Designing an antibody Fv against a bacterial DUF6922 protein

A tryptophan sitting in a loop is the most distinctive residue of this site on a bacterial DUF6922 domain-containing protein. Every structure and binding outcome described here was predicted by computer, not measured.

Target sequence: MKSKIPENIAPCFWSYNIEDIDLKKDKEMVITRILNYGSPERIKWLYSVYAEDDVKDVVLNPGRGKWFKKVLNFWETMLKIEIPKSKKEKAIFRLDPF

Starting design: VH: EVQLVESGGGLVQPGGSLRLSCAASEFTFSEYDMSWVRQAPGKGLEWVSVIYTNGSTYYADSVKGRFTISRDNSKNTLYLQMNSLRAEDTGVYYCARQYMPIPVYWGQGTLVTVSS VL: DIQMTQSPSSLSASVGDRVTITCQASQDIFFQLNWYQQKPGKAPKLLIFDGDELVTGVPSRFSASGSGTDFTFTISSLQPEDIATYYCHQFYSPVTTFGQGTRLEIK

Structure prediction before any mutation:
């Protein structure tokens, strides 16, 4: 699946070489990026690649500091899951002042 | 605290070249994506270019082919090589440190004036 | 490139007024929009990121909302120190773009 990342999806992976992304090995990163930077079309693509259970598993174990707060809250609601409070607090990106 | 200090601005004739530098300190430079944003006198902000930690670069259409963004992680310095300068390139050039794809910390800018 | 159109281009209001600035994207950009404040002679300062998230330490009178193509930035009670030009900024594309800016003045 490496060469099948569409042009409108590629911007979500700004720090990666698109050619090096492996949709199986990098599943957690791919799902995290698409859910945080998603649009309806990007979300549609995500579900064409991954099952809902894969998406739920990633959101239930969110990467430290990798999530915008409103995005994580939104997906918790939409997926009908409950993220443990301590995991959720650690996953939320915070932009500190100077 | 994060510090970004731009330099290399000045007066140049149309068709000329300049190389801007942005000296970074108080953070691990190699770990952050960096960008240039410019502002013509009395006008709005215009994104110019970004360089990611993996070396990938993107440019605004208005500068593509004429400007080259680069970085030297051993010197903690971001560069913008500007060739074939035009009057519309006149402005203050800011460097910015990004978090995710968001420019967060900005320098105070260096002025580039392109005039005959 | 994604064009961002702000309205109004300039605005004059009294201390205590509610101020509203809008930003329209040329295509769907989901929540991926920031708001910057720039005071004269200074570098821009990020106030709000990813649609509606306040940067820590930014006064609560600043807020934003919207998704898709239509976004709104609000100052609930204008203060003298809010004199600035305000810019929206999309980061949906790695070729990011700013709105043309809204210059805010106090009557």
């Amino acid at each position: 699946m490496k060469s099948k990342i569409p042009e409108n999806i590629a911007p979500c992976f700004w720090s990666y070489n698109i050619e090096d992304i492996d949709l199986k090995k990098d599943k957690e990163m791919v799902i995290t990026r698409i859910l945080n930077y998603g649009s309806p079309e990007r979300i549609k693509w995500l579900y064409s690649v991954y099952a809902e259970d894969d998406v739920k598993d990633v959101v239930l174990n969110p990467g430290r500091g990798k999530w915008f707060k409103k995005v994580l809250n939104f997906w918790e609601t939409m997926l009908k899951i409950e993220i443990p409070k301590s995991k959720k607090e650690k996953a939320i990106f915070r932009l500190d002042p100077f | 605290e994060v510090q970004l200090v731009e330099s290399g601005g000045g007066l140049v004739q149309p068709g000329g070249s300049l190389r801007l530098s942005c000296a970074a300190s108080e953070f691990t430079f190699s770990e952050y994506d960096m960008s240039w944003v410019r502002q013509a006198p009395g006008k709005g902000l215009e994104w110019v270019s970004v360089i990611y930690t993996n070396g990938s670069t993107y440019y605004a259409d208005s500068v593509k082919g004429r400007f080259t963004i680069s970085r030297d992680n051993s010197k903690n310095t971001l560069y913008l090589q500007m060739n074939s300068l035009r009057a519309e390139d006149t402005g203050v050039y800011y460097c910015a440190r990004q978090y995710m794809p968001i420019p967060v910390y900005w320098g105070q800018g260096t002025l580039v004036t392109v005039s005959s | 490139d994604i064009q961002m159109t702000q309205s109004p281009s300039s605005l004059s209001a009294s201390v205590g007024d509610r101020v509203t600035i809008t930003c329209q994207a040329s295509q769907d950009i989901f929540f991926q929009l920031n708001w910057y404040q720039q005071k004269p002679g200074k570098a821009p300062k990020l106030l709000i990121f990813d649609g509606d998230e306040l940067v820590t330490g930014v006064p609560s009178r600043f807020s934003a909302s919207g998704s898709g193509t239509d976004f709104t930035f609000t100052i609930s009670s204008l203060q003298p120190e809010d004199i600035a030009t305000y810019y929206c900024h999309q980061f949906y594309s790695p070729v990011t773009t700013f709105g043309q800016g809204t210059r805010l003045e106090i009557k």

Numbering is sequential along each chain, not by an antibody scheme. Binder residues carry a VH or VL label, and unlabelled residues belong to the target.

In the starting model, CDR-H2 and CDR-H3 met that tryptophan, W14. Both VH and VL touched Y37, F68, F93 and L95, while VL also reached the helical residues R42, K69 and K70. In each round, a script made swaps in the best design so far, called the reference.

Round 1. Swapping Y to I at VH position 105 left computed binding about level, and the reference stayed. This CDR-H3 tyrosine had only grazed D96 and F98, and isoleucine found no lasting contact, so there was probably little to lose.

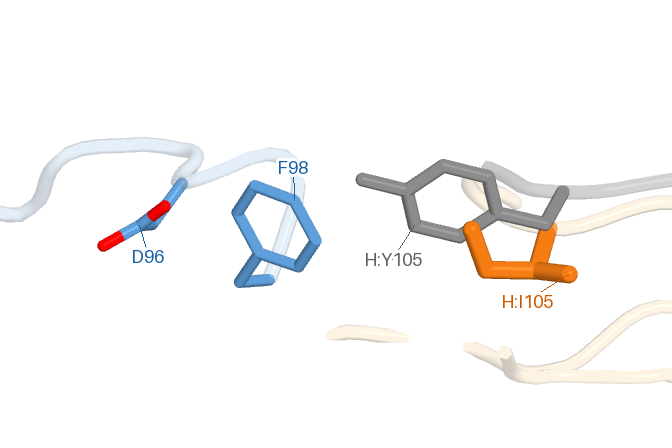
Y to I at VH position 105 near D96 and F98, with the old side chain gray, the new one orange and target residues blue. Throughout, dashed lines are the polar contacts of just the one model drawn; some don't hold up in repeat predictions, and the text doesn't count them.

Round 2. With Y to N at VH position 52 and F to E at VL position 30, the design ranked worse and was dropped. The CDR-H2 tyrosine had rested on W14, and the CDR-L1 phenylalanine on G38. The variant could not be placed reliably. Trading rings for polar groups may have cost packing, but neither swap can be singled out.

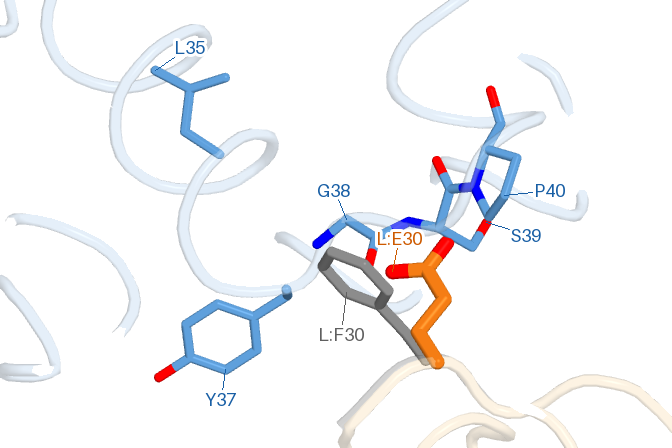
F to E at VL position 30, overlaid on the earlier pose near Y37, G38 and S39.

Round 3. Y to H at VL position 92 raised computed binding and gave a new reference. In CDR-L3, tyrosine had hydrogen-bonded to S39 and leaned on S39 and R42. Histidine lay against R42 and hydrogen-bonded to it through both side chain and backbone, while VL P94 gained contact with W14. The smaller ring, able to accept a hydrogen bond, may suit the arginine better.

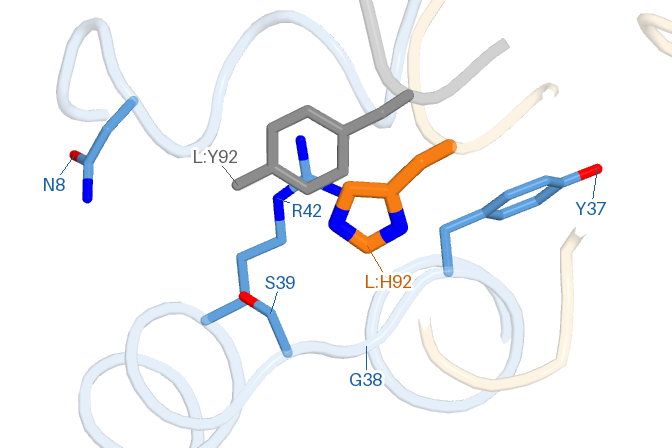
Y to H at VL position 92, beside Y37, S39 and R42.

Round 4. The predicted effect of T to N at VL position 56 was neutral, and the swap was not kept. The CDR-L2 threonine had hydrogen-bonded to D96 and touched P97 in the reference. Asparagine held neither contact, which suggests they contributed little.

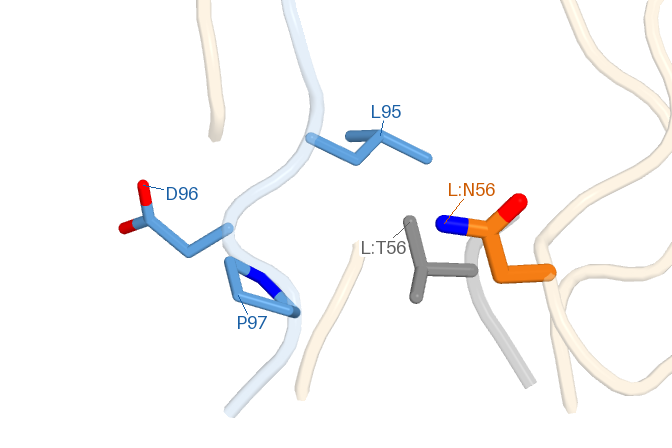
T to N at VL position 56, near L95, D96 and P97.

Round 5. Y to F at VH position 52, together with Y to D at VH position 105, ranked about the same, so the reference stood. Phenylalanine met W14 as tyrosine had, implying that the hydroxyl was dispensable. Aspartate gave up a contact with F98 at no evident cost.

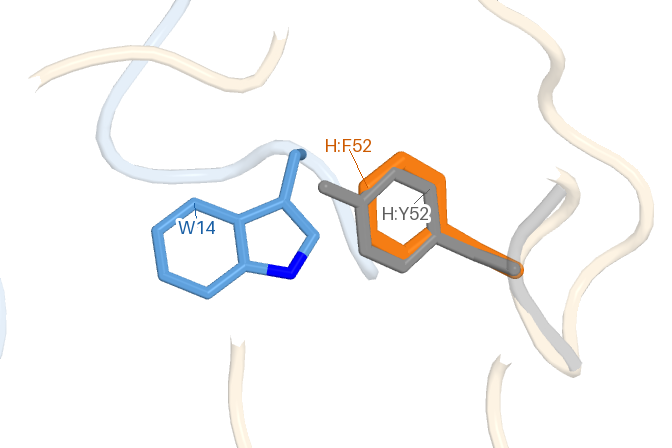
Y to F at VH position 52, beside W14.

Round 6. Computed binding went down with Y to L at VH position 52 and M to L at VH position 100, and both were discarded. VH L52 still touched W14 and added S15. In CDR-H3, VH L100 kept F68 but exchanged F93 for W14, and VH P101 lost Y37. Either the missing ring or the shifted CDR-H3 packing could have been responsible.

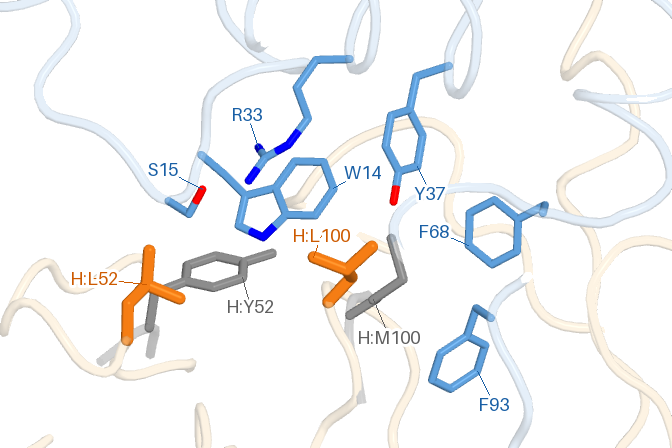
Y to L at VH position 52 and M to L at VH position 100, with W14, Y37, F68 and F93.

Round 7. F to S at VL position 31 made the design far less likely to bind, by the model, and was rejected. The CDR-L1 phenylalanine had lain against K70 and F74, and the serine variant had no dependable placement. A small polar side chain presumably could not cover the lysine's hydrocarbon stem and the neighbouring ring.

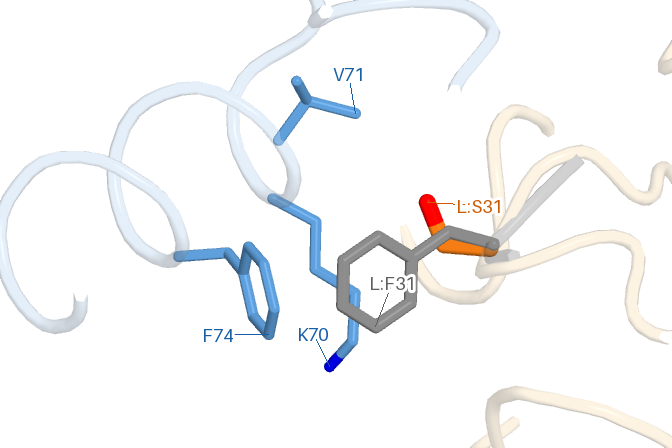
F to S at VL position 31, overlaid on the earlier pose near K70, V71 and F74.

Round 8. Pairing R to F at VH position 97 with F to Y at VL position 31 had a negative predicted effect, leaving the reference unchanged. Neither residue at VH position 97, in CDR-H3, held on to the target, and VL Y31 retained K70 and F74. The contacts do not explain the decline.

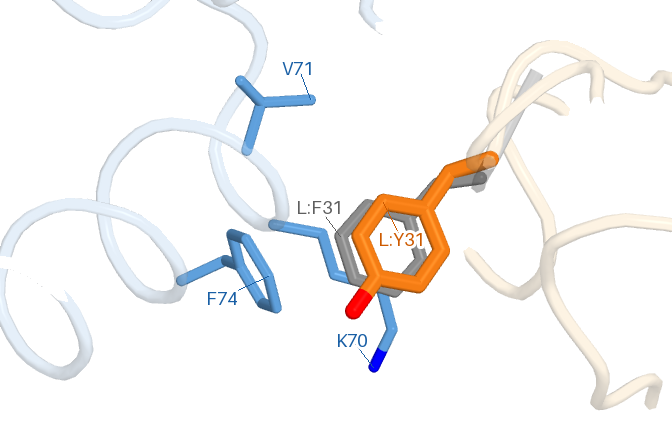
F to Y at VL position 31, with K70, V71 and F74.

Round 9. After T to K at VL position 56, computed binding hardly moved, and threonine stayed. Its hydrogen bond to D96 and contact with P97 gave way to a glancing approach to D96. Despite their opposite charges, lysine and aspartate formed no steady salt bridge.

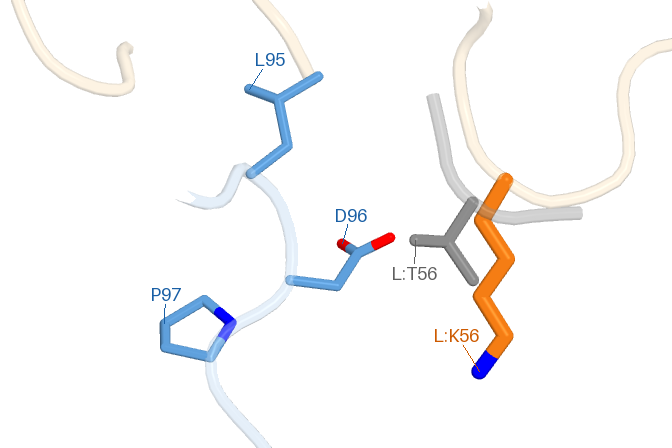
T to K at VL position 56, near L95, D96 and P97.

Round 10. Y to G at VH position 58 ranked worse and was set aside. This CDR-H2 ring had pressed against W14, a contact glycine lacked. Elsewhere, VH Y99 lost L95, VL F30 lost N36 and VL H92 lost a hydrogen bond to R42, although VH Y52 gained S15 and VL V55 gained L95. The ring may have helped seat the whole Fv.

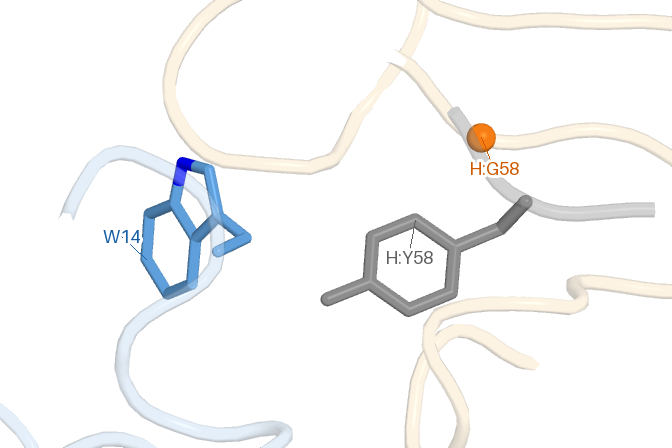
Y to G at VH position 58, beside W14.

Round 11. Y to F at VH position 52 and P to L at VH position 101 sent computed binding up, and both entered the reference. VH F52 preserved the W14 contact. In CDR-H3, proline had touched W14 and Y37, whereas leucine touched only W14, and VH M100 lost F93. Leucine may have fitted the tryptophan better or relaxed the loop, but it was never tested alone.

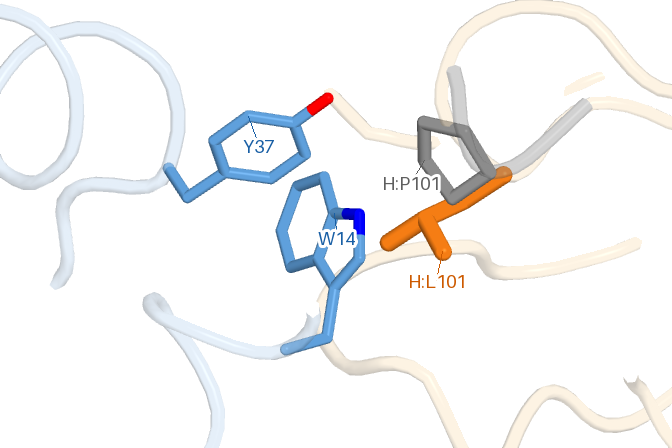
P to L at VH position 101, with W14 and Y37.

Round 12. The predicted effect of Q to N at VL position 32 was positive, and this design became the reference. Both amides hydrogen-bonded from CDR-L1 to the backbone of N36 and sat against Y37. The shorter side chain might pay less to hold still, but the contacts themselves offer no explanation.

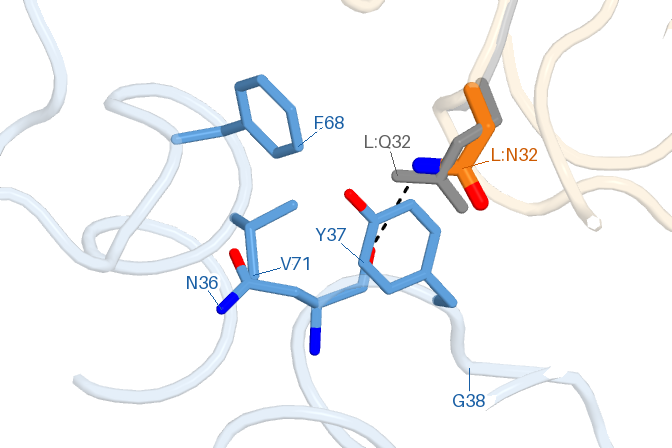
Q to N at VL position 32, near N36, Y37 and G38.

Round 13. A design with N to F at VH position 54 and S to W at VH position 56 was less likely to bind, by the model, and was not kept. In CDR-H2, phenylalanine still touched S15 but lost asparagine's hydrogen bond to its backbone. Tryptophan spread over S15, Y16 and N17, where serine had merely brushed W14. The added bulk may have fitted poorly or failed to repay the lost bond.

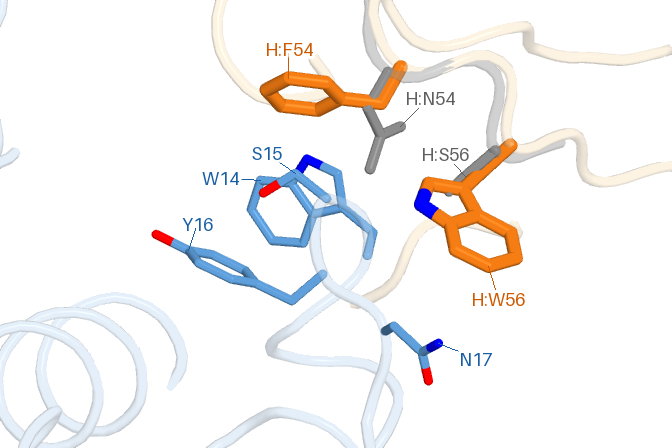
N to F at VH position 54 and S to W at VH position 56, along W14, S15, Y16 and N17.

Round 14. S to T at VH position 56 made no real difference to computed binding, so serine remained. Both residues only skimmed W14, and the extra methyl group apparently found nothing useful to cover.

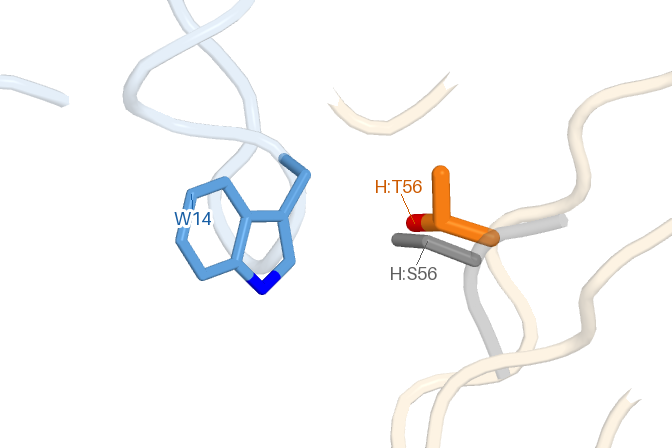
S to T at VH position 56, near W14.

Round 15. With M to K at VH position 100 and G to V at VL position 51, the design ranked better and replaced the reference. Lysine kept F68 and added F93, plausibly because its long stem and positive charge suit aromatic faces, though methionine's backbone hydrogen bond to Y37 disappeared. In CDR-L2, valine reached K70, where glycine had made no stable contact. Meanwhile, VH V104 lost L95 and VL D52 stopped packing against K70. Either swap, or both, could account for the gain.

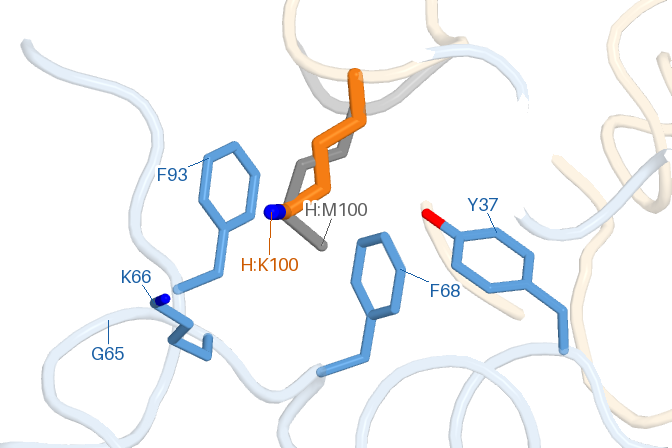
M to K at VH position 100, with Y37, F68 and F93.

Round 16. E to D at VL position 53 ranked level with the reference and was not adopted. The CDR-L2 glutamate had hovered at the edge of K69 and R94, while aspartate formed a salt bridge with K69. The cost of pulling those charges from water may have cancelled the benefit.

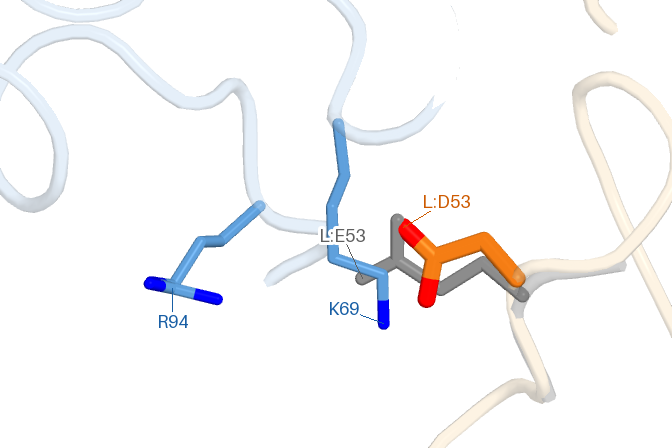
E to D at VL position 53, near K69 and R94.

The best design was the one from round 15, which ranked far better than the start and had a confidently predicted interface. It carried the new residues VH F52, VH K100, VH L101, VL N32, VL V51 and VL H92.

Final design: VH: EVQLVESGGGLVQPGGSLRLSCAASEFTFSEYDMSWVRQAPGKGLEWVSVIFTNGSTYYADSVKGRFTISRDNSKNTLYLQMNSLRAEDTGVYYCARQYKLIPVYWGQGTLVTVSS VL: DIQMTQSPSSLSASVGDRVTITCQASQDIFFNLNWYQQKPGKAPKLLIFDVDELVTGVPSRFSASGSGTDFTFTISSLQPEDIATYYCHQFHSPVTTFGQGTRLEIK

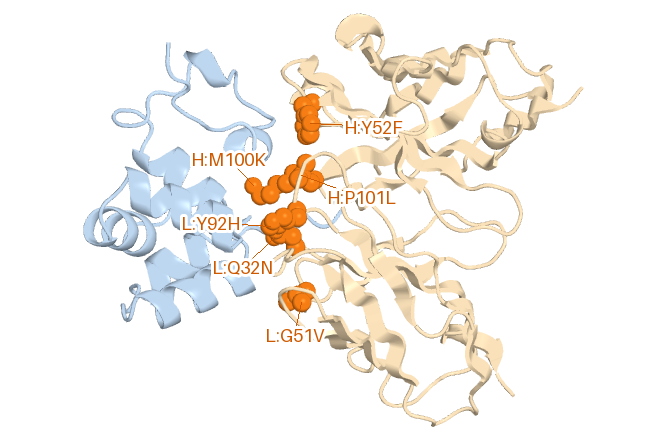
The whole final complex, with the target pale blue, the binder pale orange and side chains that differ from the start as orange spheres.

So what did this target want? The predictions favored a hydrophobic surround for W14: rings at VH positions 52 and 58, plus leucine at VH position 101, which arrived in a paired swap. Around F68, F93 and L95, the best design placed VH Y99, VH K100, VH I102 and VL F49. Along the helix bearing K70 and F74, it used phenylalanines at VL positions 30 and 31, joined by VL V51 and a salt bridge from VL D52.

For polar contacts, the predictions favored compact hydrogen-bonding residues: histidine at VL position 92 for R42, asparagine at VL position 32 for the N36 backbone and, less certainly, asparagine at VH position 54 for the S15 backbone. Swaps at VH position 105 and VL positions 53 and 56 offered little. The changes to avoid, by the model, were adding large rings at VH positions 54 and 56 together and stripping the ring from VH position 58 or, above all, VL position 31.